The starting design is a 66-residue minibinder, two helices joined by a loop and followed by an acidic tail, and it has no well-defined position on its target. That target is catechol O-methyltransferase from a fish of the group Percomorphaceae, possibly just one domain of it.

Target sequence: HREAWSLSSLSGGVLEEVVQRVRPPLVLELGMHCGYSSVRLLRLLPPAGRLITVELDPLTAELGEEIILVSGFKHSQFQVLTSSSAEAIRTLPSLLTDLDKGSSEGFSLVLMDHDPQHYLPDLLSLEREELLRPSGCSVLLIHRKQRDLREILDHIGARSDCYCIKSERQGVTEIFCQKRSTGLDR

Starting design: SDIKRAKKLLKVIERAIEKLEERAKKGENKEYTEDKIKDLIKFYKEVKKDLENLINLYDDDDDDDD

Computed backbone of the complex, before any changes:
Amino acid sequence: HREAWSLSSLSGGVLEEVVQRVRPPLVLELGMHCGYSSVRLLRLLPPAGRLITVELDPLTAELGEEIILVSGFKHSQFQVLTSSSAEAIRTLPSLLTDLDKGSSEGFSLVLMDHDPQHYLPDLLSLEREELLRPSGCSVLLIHRKQRDLREILDHIGARSDCYCIKSERQGVTEIFCQKRSTGLDR
Amino acid sequence: SDIKRAKKLLKVIERAIEKLEERAKKGENKEYTEDKIKDLIKFYKEVKKDLENLINLYDDDDDDDD
Repeated sequence: HREAWSLSSLSGGVLEEVVQRVRPPLVLELGMHCGYSSVRLLRLLPPAGRLITVELDPLTAELGEEIILVSGFKHSQFQVLTSSSAEAIRTLPSLLTDLDKGSSEGFSLVLMDHDPQHYLPDLLSLEREELLRPSGCSVLLIHRKQRDLREILDHIGARSDCYCIKSERQGVTEIFCQKRSTGLDR
Repeated sequence: SDIKRAKKLLKVIERAIEKLEERAKKGENKEYTEDKIKDLIKFYKEVKKDLENLINLYDDDDDDDD
């Protein structure tokens, strides 16, 4: 079971290591694709943890959702949004209000695995909509070439008061985003 | 139960491979580069192989009675 899902394209284990460390109650995935990373996330979420996953292409979204369902997960644990990342981010405040009944403080883990041209704009939109958990959110950036991350990494470097790069491994860069009213300015 | 779920997943994966291969022939999508589509196809084929091996290992449990 686990062996069938443990290898291949998303750098074996990096995702699981992050999920096990972060123990995220609420995860956003931009770029669901085949649903493999979605299943890997869902297998390791804490009790009552939830995944919202976004896929632009309707055919791919349908197949990925079907794969997640036959893997044994229920819609109480995940939701697929078939839209652009920008459109999905605009709808998330309303969606989260309906889902969490007021207990969520935003996403504690975000996986970006869509077009790298959208990584920085989407990060900025997540910040503006206050969707990143203030006490901390890990953002995983999937890339094939380091140059694909140039804009977002320049932004992160210019904002070292609230961002830091935690790791760069096997095509995955983890940044940590945190807003604290007292700690970051000092 | 796990074998039945694995067989269902195999069918979905085979369908996904077929559709992704058709997409690769049509060309590119803005959200999907040719390299990303090729990676997805390769990944699904690897999962298919692993599922087939798992199913073959345990399929005898479901064969008893007709």

Every structure and effect here comes from a computed estimate of how the chains fit together, not from measurement. Each mutant is compared with its parent, the best design up to that point.

Q: What does L9→M/V12→K, in the binder's first helix, do to the starting design?

A: Predicted affinity decreases, and the edits are dropped. Methionine is more flexible than leucine, and lysine puts a charge where a small nonpolar side chain was. Neither design can be placed reliably on the target, so contacts cannot explain the loss.

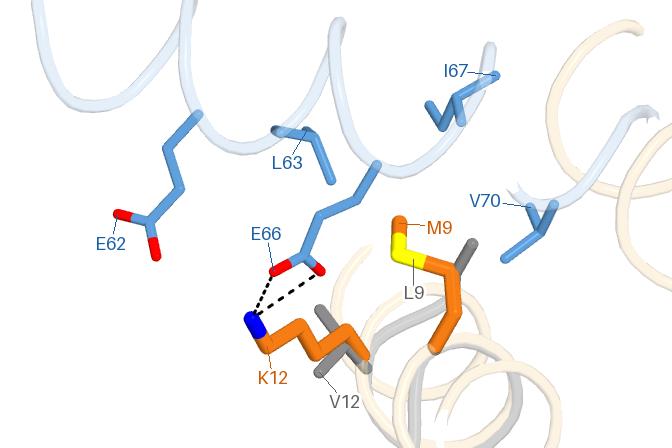
L9→M/V12→K near target E62, L63, E66, I67 and V70, with the parent laid onto the mutant's pose, old side chains gray, new ones orange and target residues blue. Each close-up shows one of several predicted models, with close polar atoms joined by dashes; some don't hold up in repeat predictions, and the text doesn't count them.

Q: How does D2→H/D35→Q, which removes an acidic side chain from each helix, compare?

A: It decreases predicted affinity, so the starting design remains the parent. The binder becomes less negative but still has no settled pose, leaving the cause unknown.

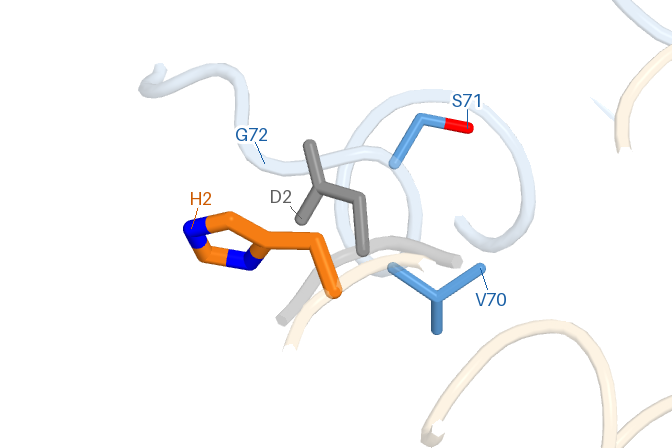
D2→H near target V70, S71 and G72, with the parent laid onto the mutant's pose.

Q: What follows from A16→L in the first helix?

A: A decrease in predicted affinity follows, and alanine stays. Leucine offers more hydrophobic surface but also needs more room. With both poses uncertain, there is no telling whether that bulk is the problem.

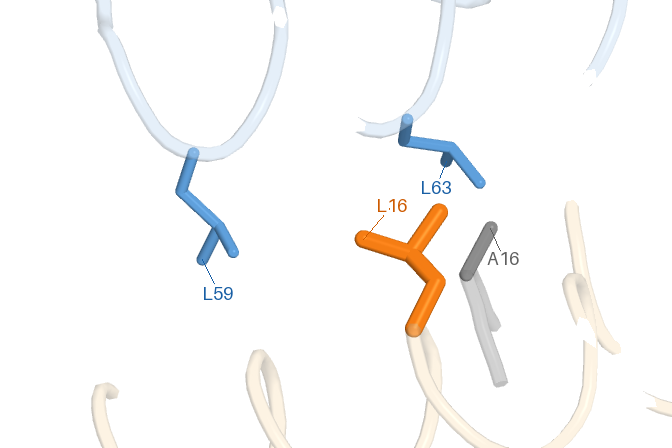
A16→L with target L59 and L63.

Q: What happens with F43→A in the second helix?

A: Predicted affinity increases greatly, and this mutant becomes the parent. The binder now takes a definite position, with A43 resting against target W5. Since the edit amounts to deleting an aromatic ring, a reasonable inference is that the ring was keeping the helices from seating. A large hydrophobic side chain helps only where there is space for it.

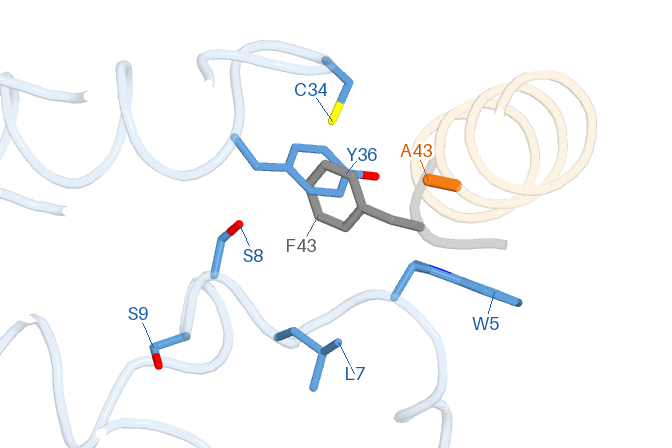
F43→A among target W5, L7, S8, S9, C34 and Y36.

Q: One helical turn along, what is the effect of V47→I?

A: The edit increases predicted affinity and is carried forward. Valine lies against target Y36, whereas isoleucine, one carbon larger, reaches target L7. Binder K8 also gains a contact with target V70. The extra carbon may fill this nonpolar patch more snugly.

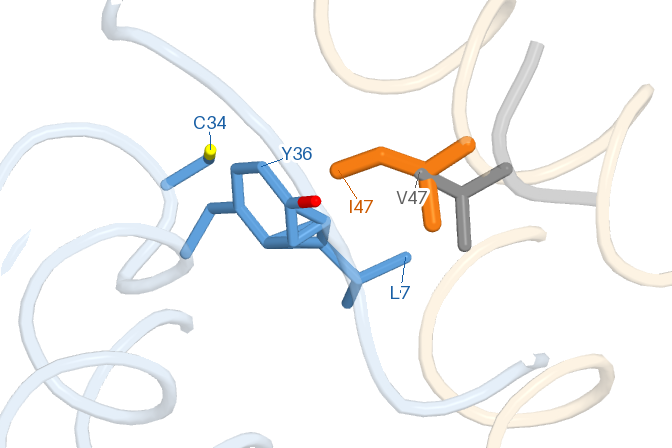
V47→I with target L7, C34 and Y36.

Q: How does the first helix respond to V12→Y/A16→V?

A: Predicted affinity decreases sharply, and the pair is discarded. In the parent, V12 touches target E66 and A16 sits against target L63, but the mutant loses its defined pose. Both edits add bulk to the face that meets the target, which suggests crowding, and valine is also less suited to a helix than alanine. Their separate shares are unknown.

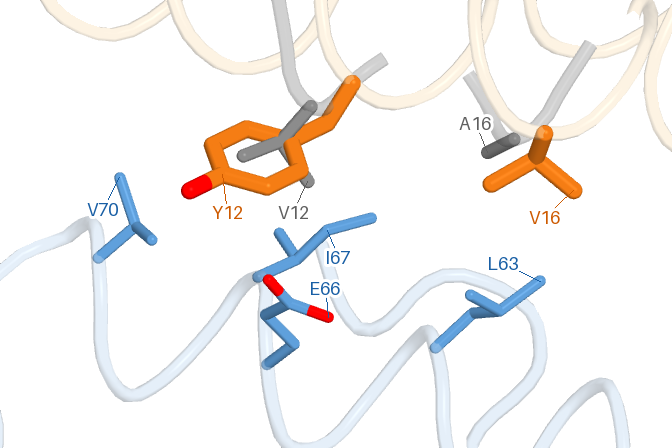
V12→Y/A16→V with target L63, E66, I67 and V70.

Q: What does K36→S do in the second helix?

A: There is a decrease in predicted affinity, so lysine stays. Neither side chain holds a lasting contact with the target. Elsewhere, binder V12 picks up target V70 and binder R23 picks up target L59, while binder K19 and Y32 lose target L59 and T60, respectively. The effect appears indirect, perhaps because serine supports a helix less well.

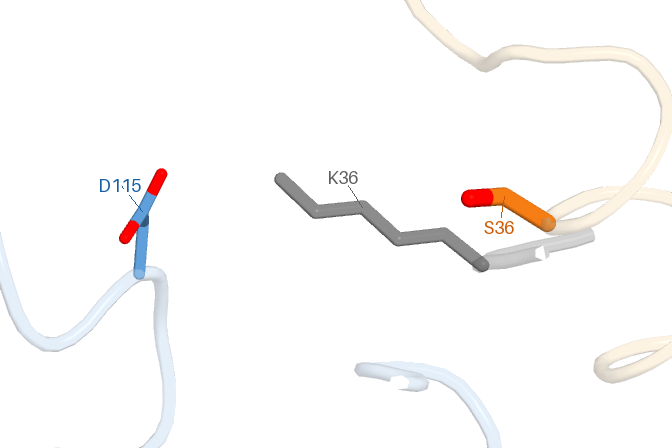
K36→S with target D115.

Q: Where does I47→L, a swap between isomers, leave the design?

A: Predicted affinity is about the same, and isoleucine is retained. Leucine trades target L7 for C34 and Y36, while binder V12 gains target I67 and V70. The patch seems to offer comparable ways of burying a side chain of this size.

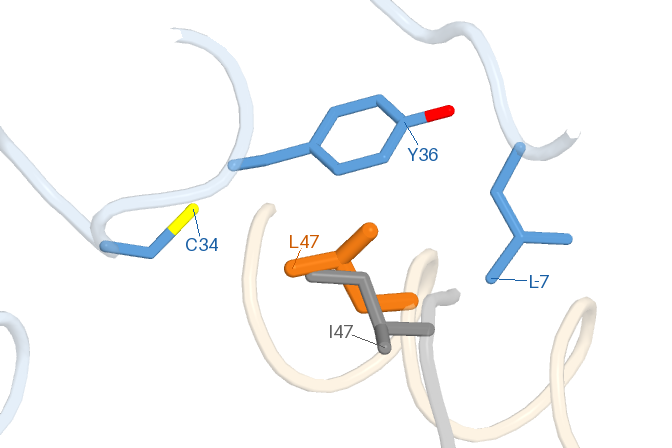
I47→L with target L7, C34 and Y36.

Q: What comes of D39→W in the second helix?

A: The edit leaves predicted affinity essentially unchanged and is not adopted. Aspartate only grazes target R144, whereas tryptophan lies against both R144 and H33. Binder Y44 gains a hydrogen bond to the backbone of target C34 and binder D50 meets target A4, but binder L40 loses its contact with C34. The gains and the loss may offset each other.

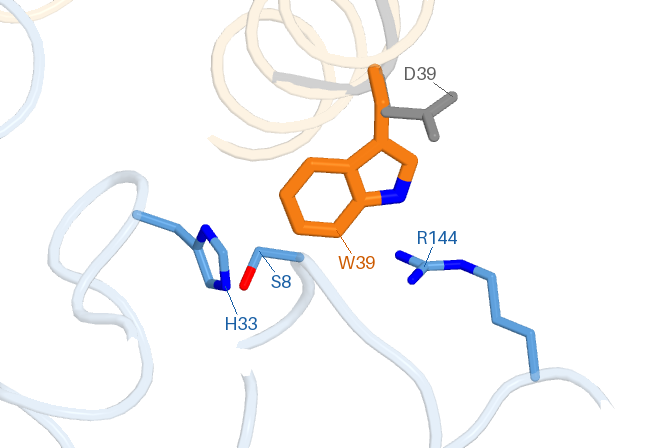
D39→W with target S8, H33 and R144.

Q: What is the result of R23→E, late in the first helix?

A: A large decrease in predicted affinity results, and arginine stays. The parent's R23 forms a salt bridge with target D57, and the mutant can no longer be placed with confidence. Glutamate would set one negative charge against another, probably turning an attraction into a repulsion.

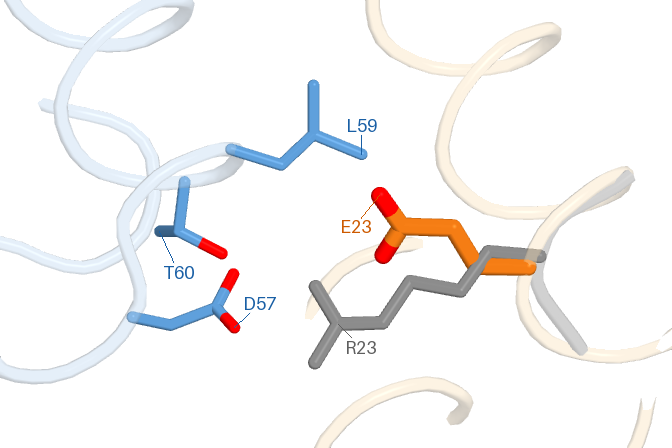
R23→E near target D57, L59 and T60, with the mutant laid onto the parent's pose.

Q: How does I37→N/D39→E, in the second helix, fare?

A: Predicted affinity increases, and both edits enter the parent. Position 37 makes no consistent target contact before or after. At 39, a glancing contact with target R144 gives way to packing and a hydrogen bond with target H1, and binder R23 also gains target L59. Glutamate's longer reach is a plausible contributor, but neither edit is tested alone.

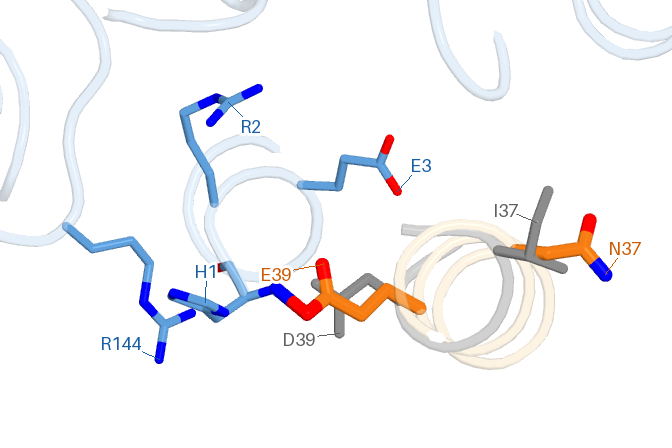
I37→N/D39→E with target H1, R2, E3 and R144.

Q: What effect does L9→R/R23→K have in the first helix?

A: Predicted affinity decreases steeply, and neither edit is kept. In the parent, L9 nestles against target I67 and V70, while R23 pairs with target D57 and touches target L59. The mutant has no reliable pose. Arginine at 9 would push a charge into a hydrophobic patch, and lysine at 23, though still positive, is shorter than arginine and lacks its flat, hydrogen-bonding tip. Either edit, or both, could be responsible.

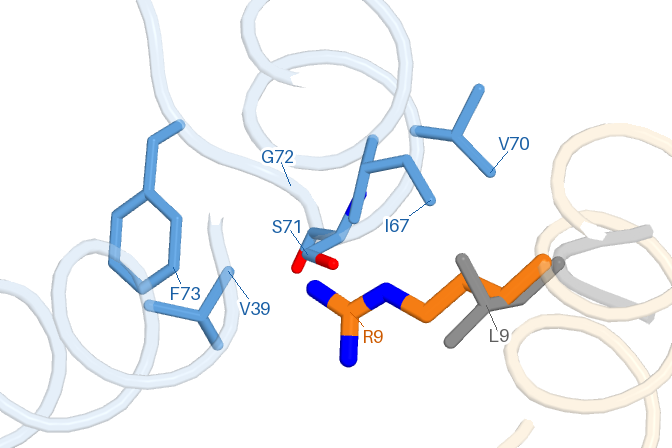
L9→R near target V39, I67, V70, S71, G72 and F73, with the mutant laid onto the parent's pose.

Q: In the loop between the helices, what does Y32→W do?

A: It brings an increase in predicted affinity and is kept. Tyrosine hydrogen-bonds to target E55 and touches target D57 and T60, of which tryptophan keeps only D57. The pose shifts, however: binder K19 forms a salt bridge with target E62, binder E31 moves from target D57 to P58, and binder A43 meets target C34. The benefit may come from this reseating more than from the new ring's own contact.

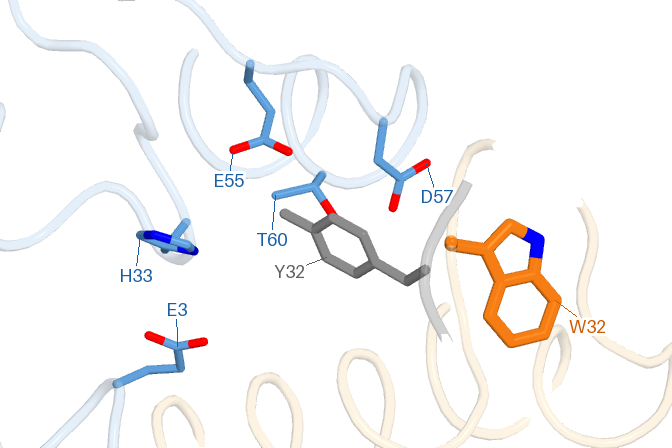
Y32→W with target E3, H33, E55, D57 and T60.

Q: How does E46→V, in the second helix, compare?

A: Predicted affinity holds steady, and glutamate remains. Glutamate has no persistent partner on the target, while valine touches target L7. That added contact may be too peripheral to matter, or may be offset by valine's weaker preference for helices.

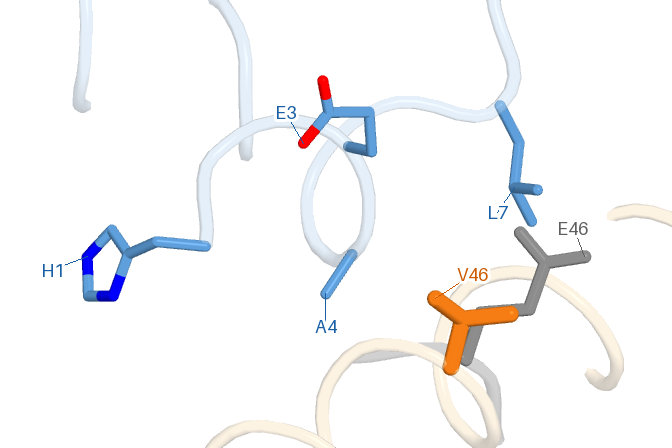
E46→V with target H1, E3, A4 and L7.

Q: What happens with D2→E at the start of the first helix?

A: There is no appreciable change in predicted affinity, so the parent stands. Aspartate makes no regular target contact, and the longer glutamate only brushes target R2. The opposite charges form no salt bridge, which may be why the extra reach adds nothing.

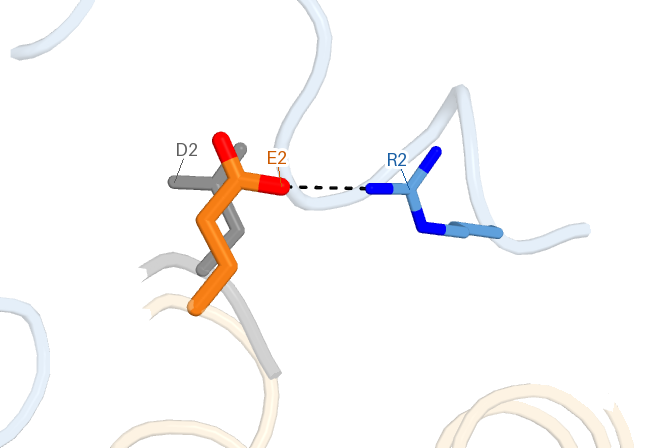
D2→E with target R2.

Q: What follows from K8→Y in the first helix?

A: The mutant is about level with the parent in predicted affinity and is set aside. Both side chains lean on target V70. Lysine's hydrocarbon stem apparently serves this contact as well as an aromatic ring does.

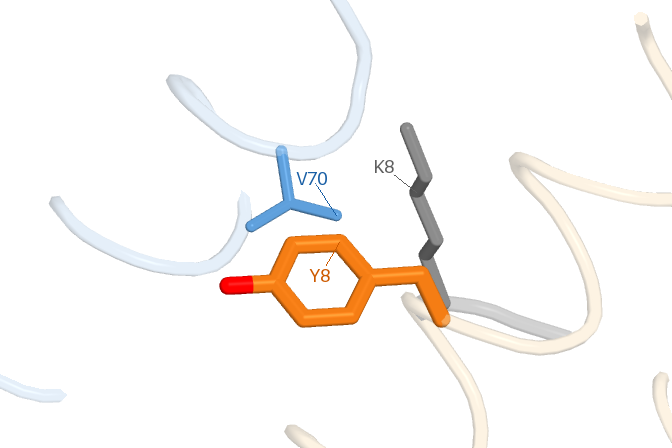
K8→Y with target V70.

Q: Toward the end of the second helix, what does L54→E do?

A: It leaves predicted affinity much as it was, and leucine stays. Neither residue engages the target, which probably explains why even a swap from nonpolar to charged is tolerated.

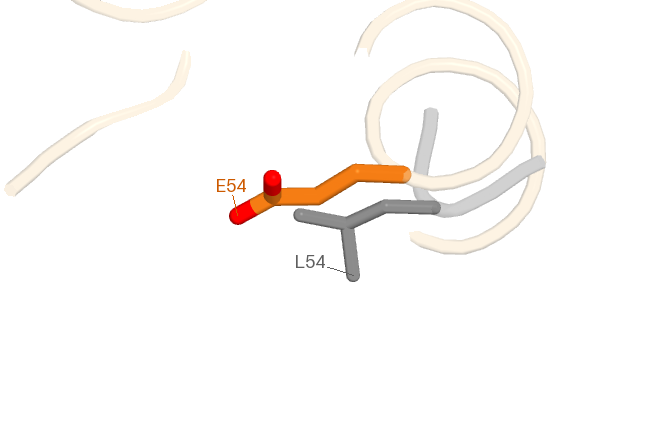
L54→E, with no target residue near enough to be drawn.

Q: What is the result of D50→N in the second helix?

A: Predicted affinity is effectively unchanged, and aspartate is retained. Aspartate has no stable target contact, whereas its neutral counterpart rests against target A4. Touching so small a side chain likely buries too little surface to matter.

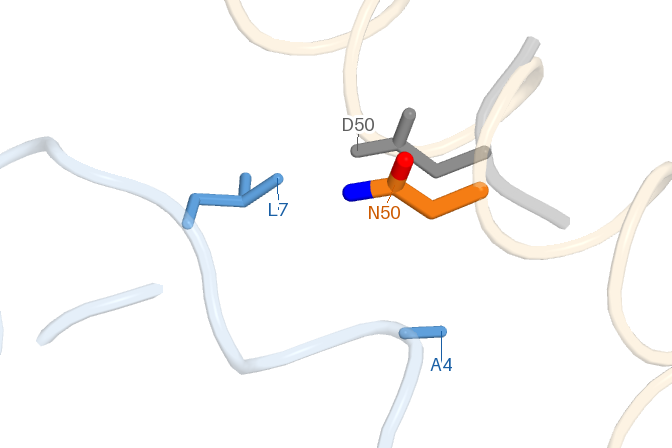
D50→N with target A4 and L7.

The best design overall carries Y32→W/I37→N/D39→E/F43→A/V47→I. Its predicted affinity is far higher than that of the starting design, and its modelled interface is well defined.

Final design: SDIKRAKKLLKVIERAIEKLEERAKKGENKEWTEDKNKELIKAYKEIKKDLENLINLYDDDDDDDD

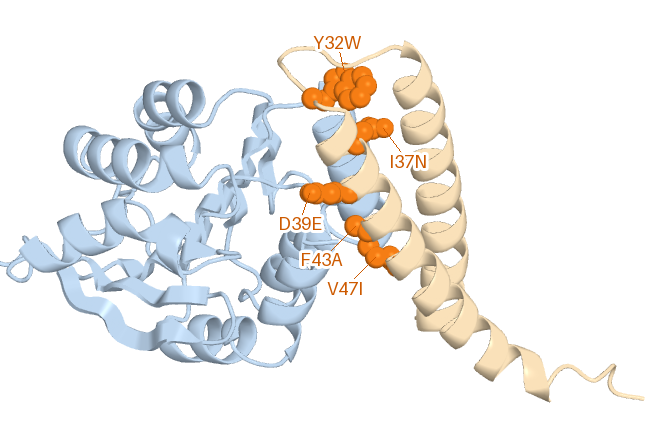
The whole final complex, with the target pale blue, the binder pale orange and the side chains that differ from the start as orange spheres.

The predictions favor a binder that lays a compact nonpolar face along the target helix bearing L59, L63, I67 and V70. Binder L9, V12, I13, A16 and L20 supply that face, with R5 and K8 touching target S71 and V70 at one end. At the other end, positive side chains meet the target's acids: binder K19 pairs with E62 and binder R23 with D57. In the adjoining binder loop, tryptophan is preferred to tyrosine at 32.

On the second helix, the predictions favor a small residue at 43 and isoleucine or leucine at 47, where the final design meets target C34 and Y36, respectively. Binder L40 covers target H33, C34 and T60, and binder Y44 hydrogen-bonds to the backbone of target C34. Binder E39, favored in combination with N37, ends up in a salt bridge with target R144.

The changes to avoid, by the same predictions, are phenylalanine at 43, a negative charge at 23, serine at 36 and leucine at 16. Extra bulk or charge at 9 and 12, valine at 16 and lysine at 23 are also suspect, though they appear only in paired edits. The substitutions tried singly at 2, 8, 46, 50 and 54 make little difference, so predicted affinity seems to depend more on a close central fit and matched charges than on added contacts at the rim.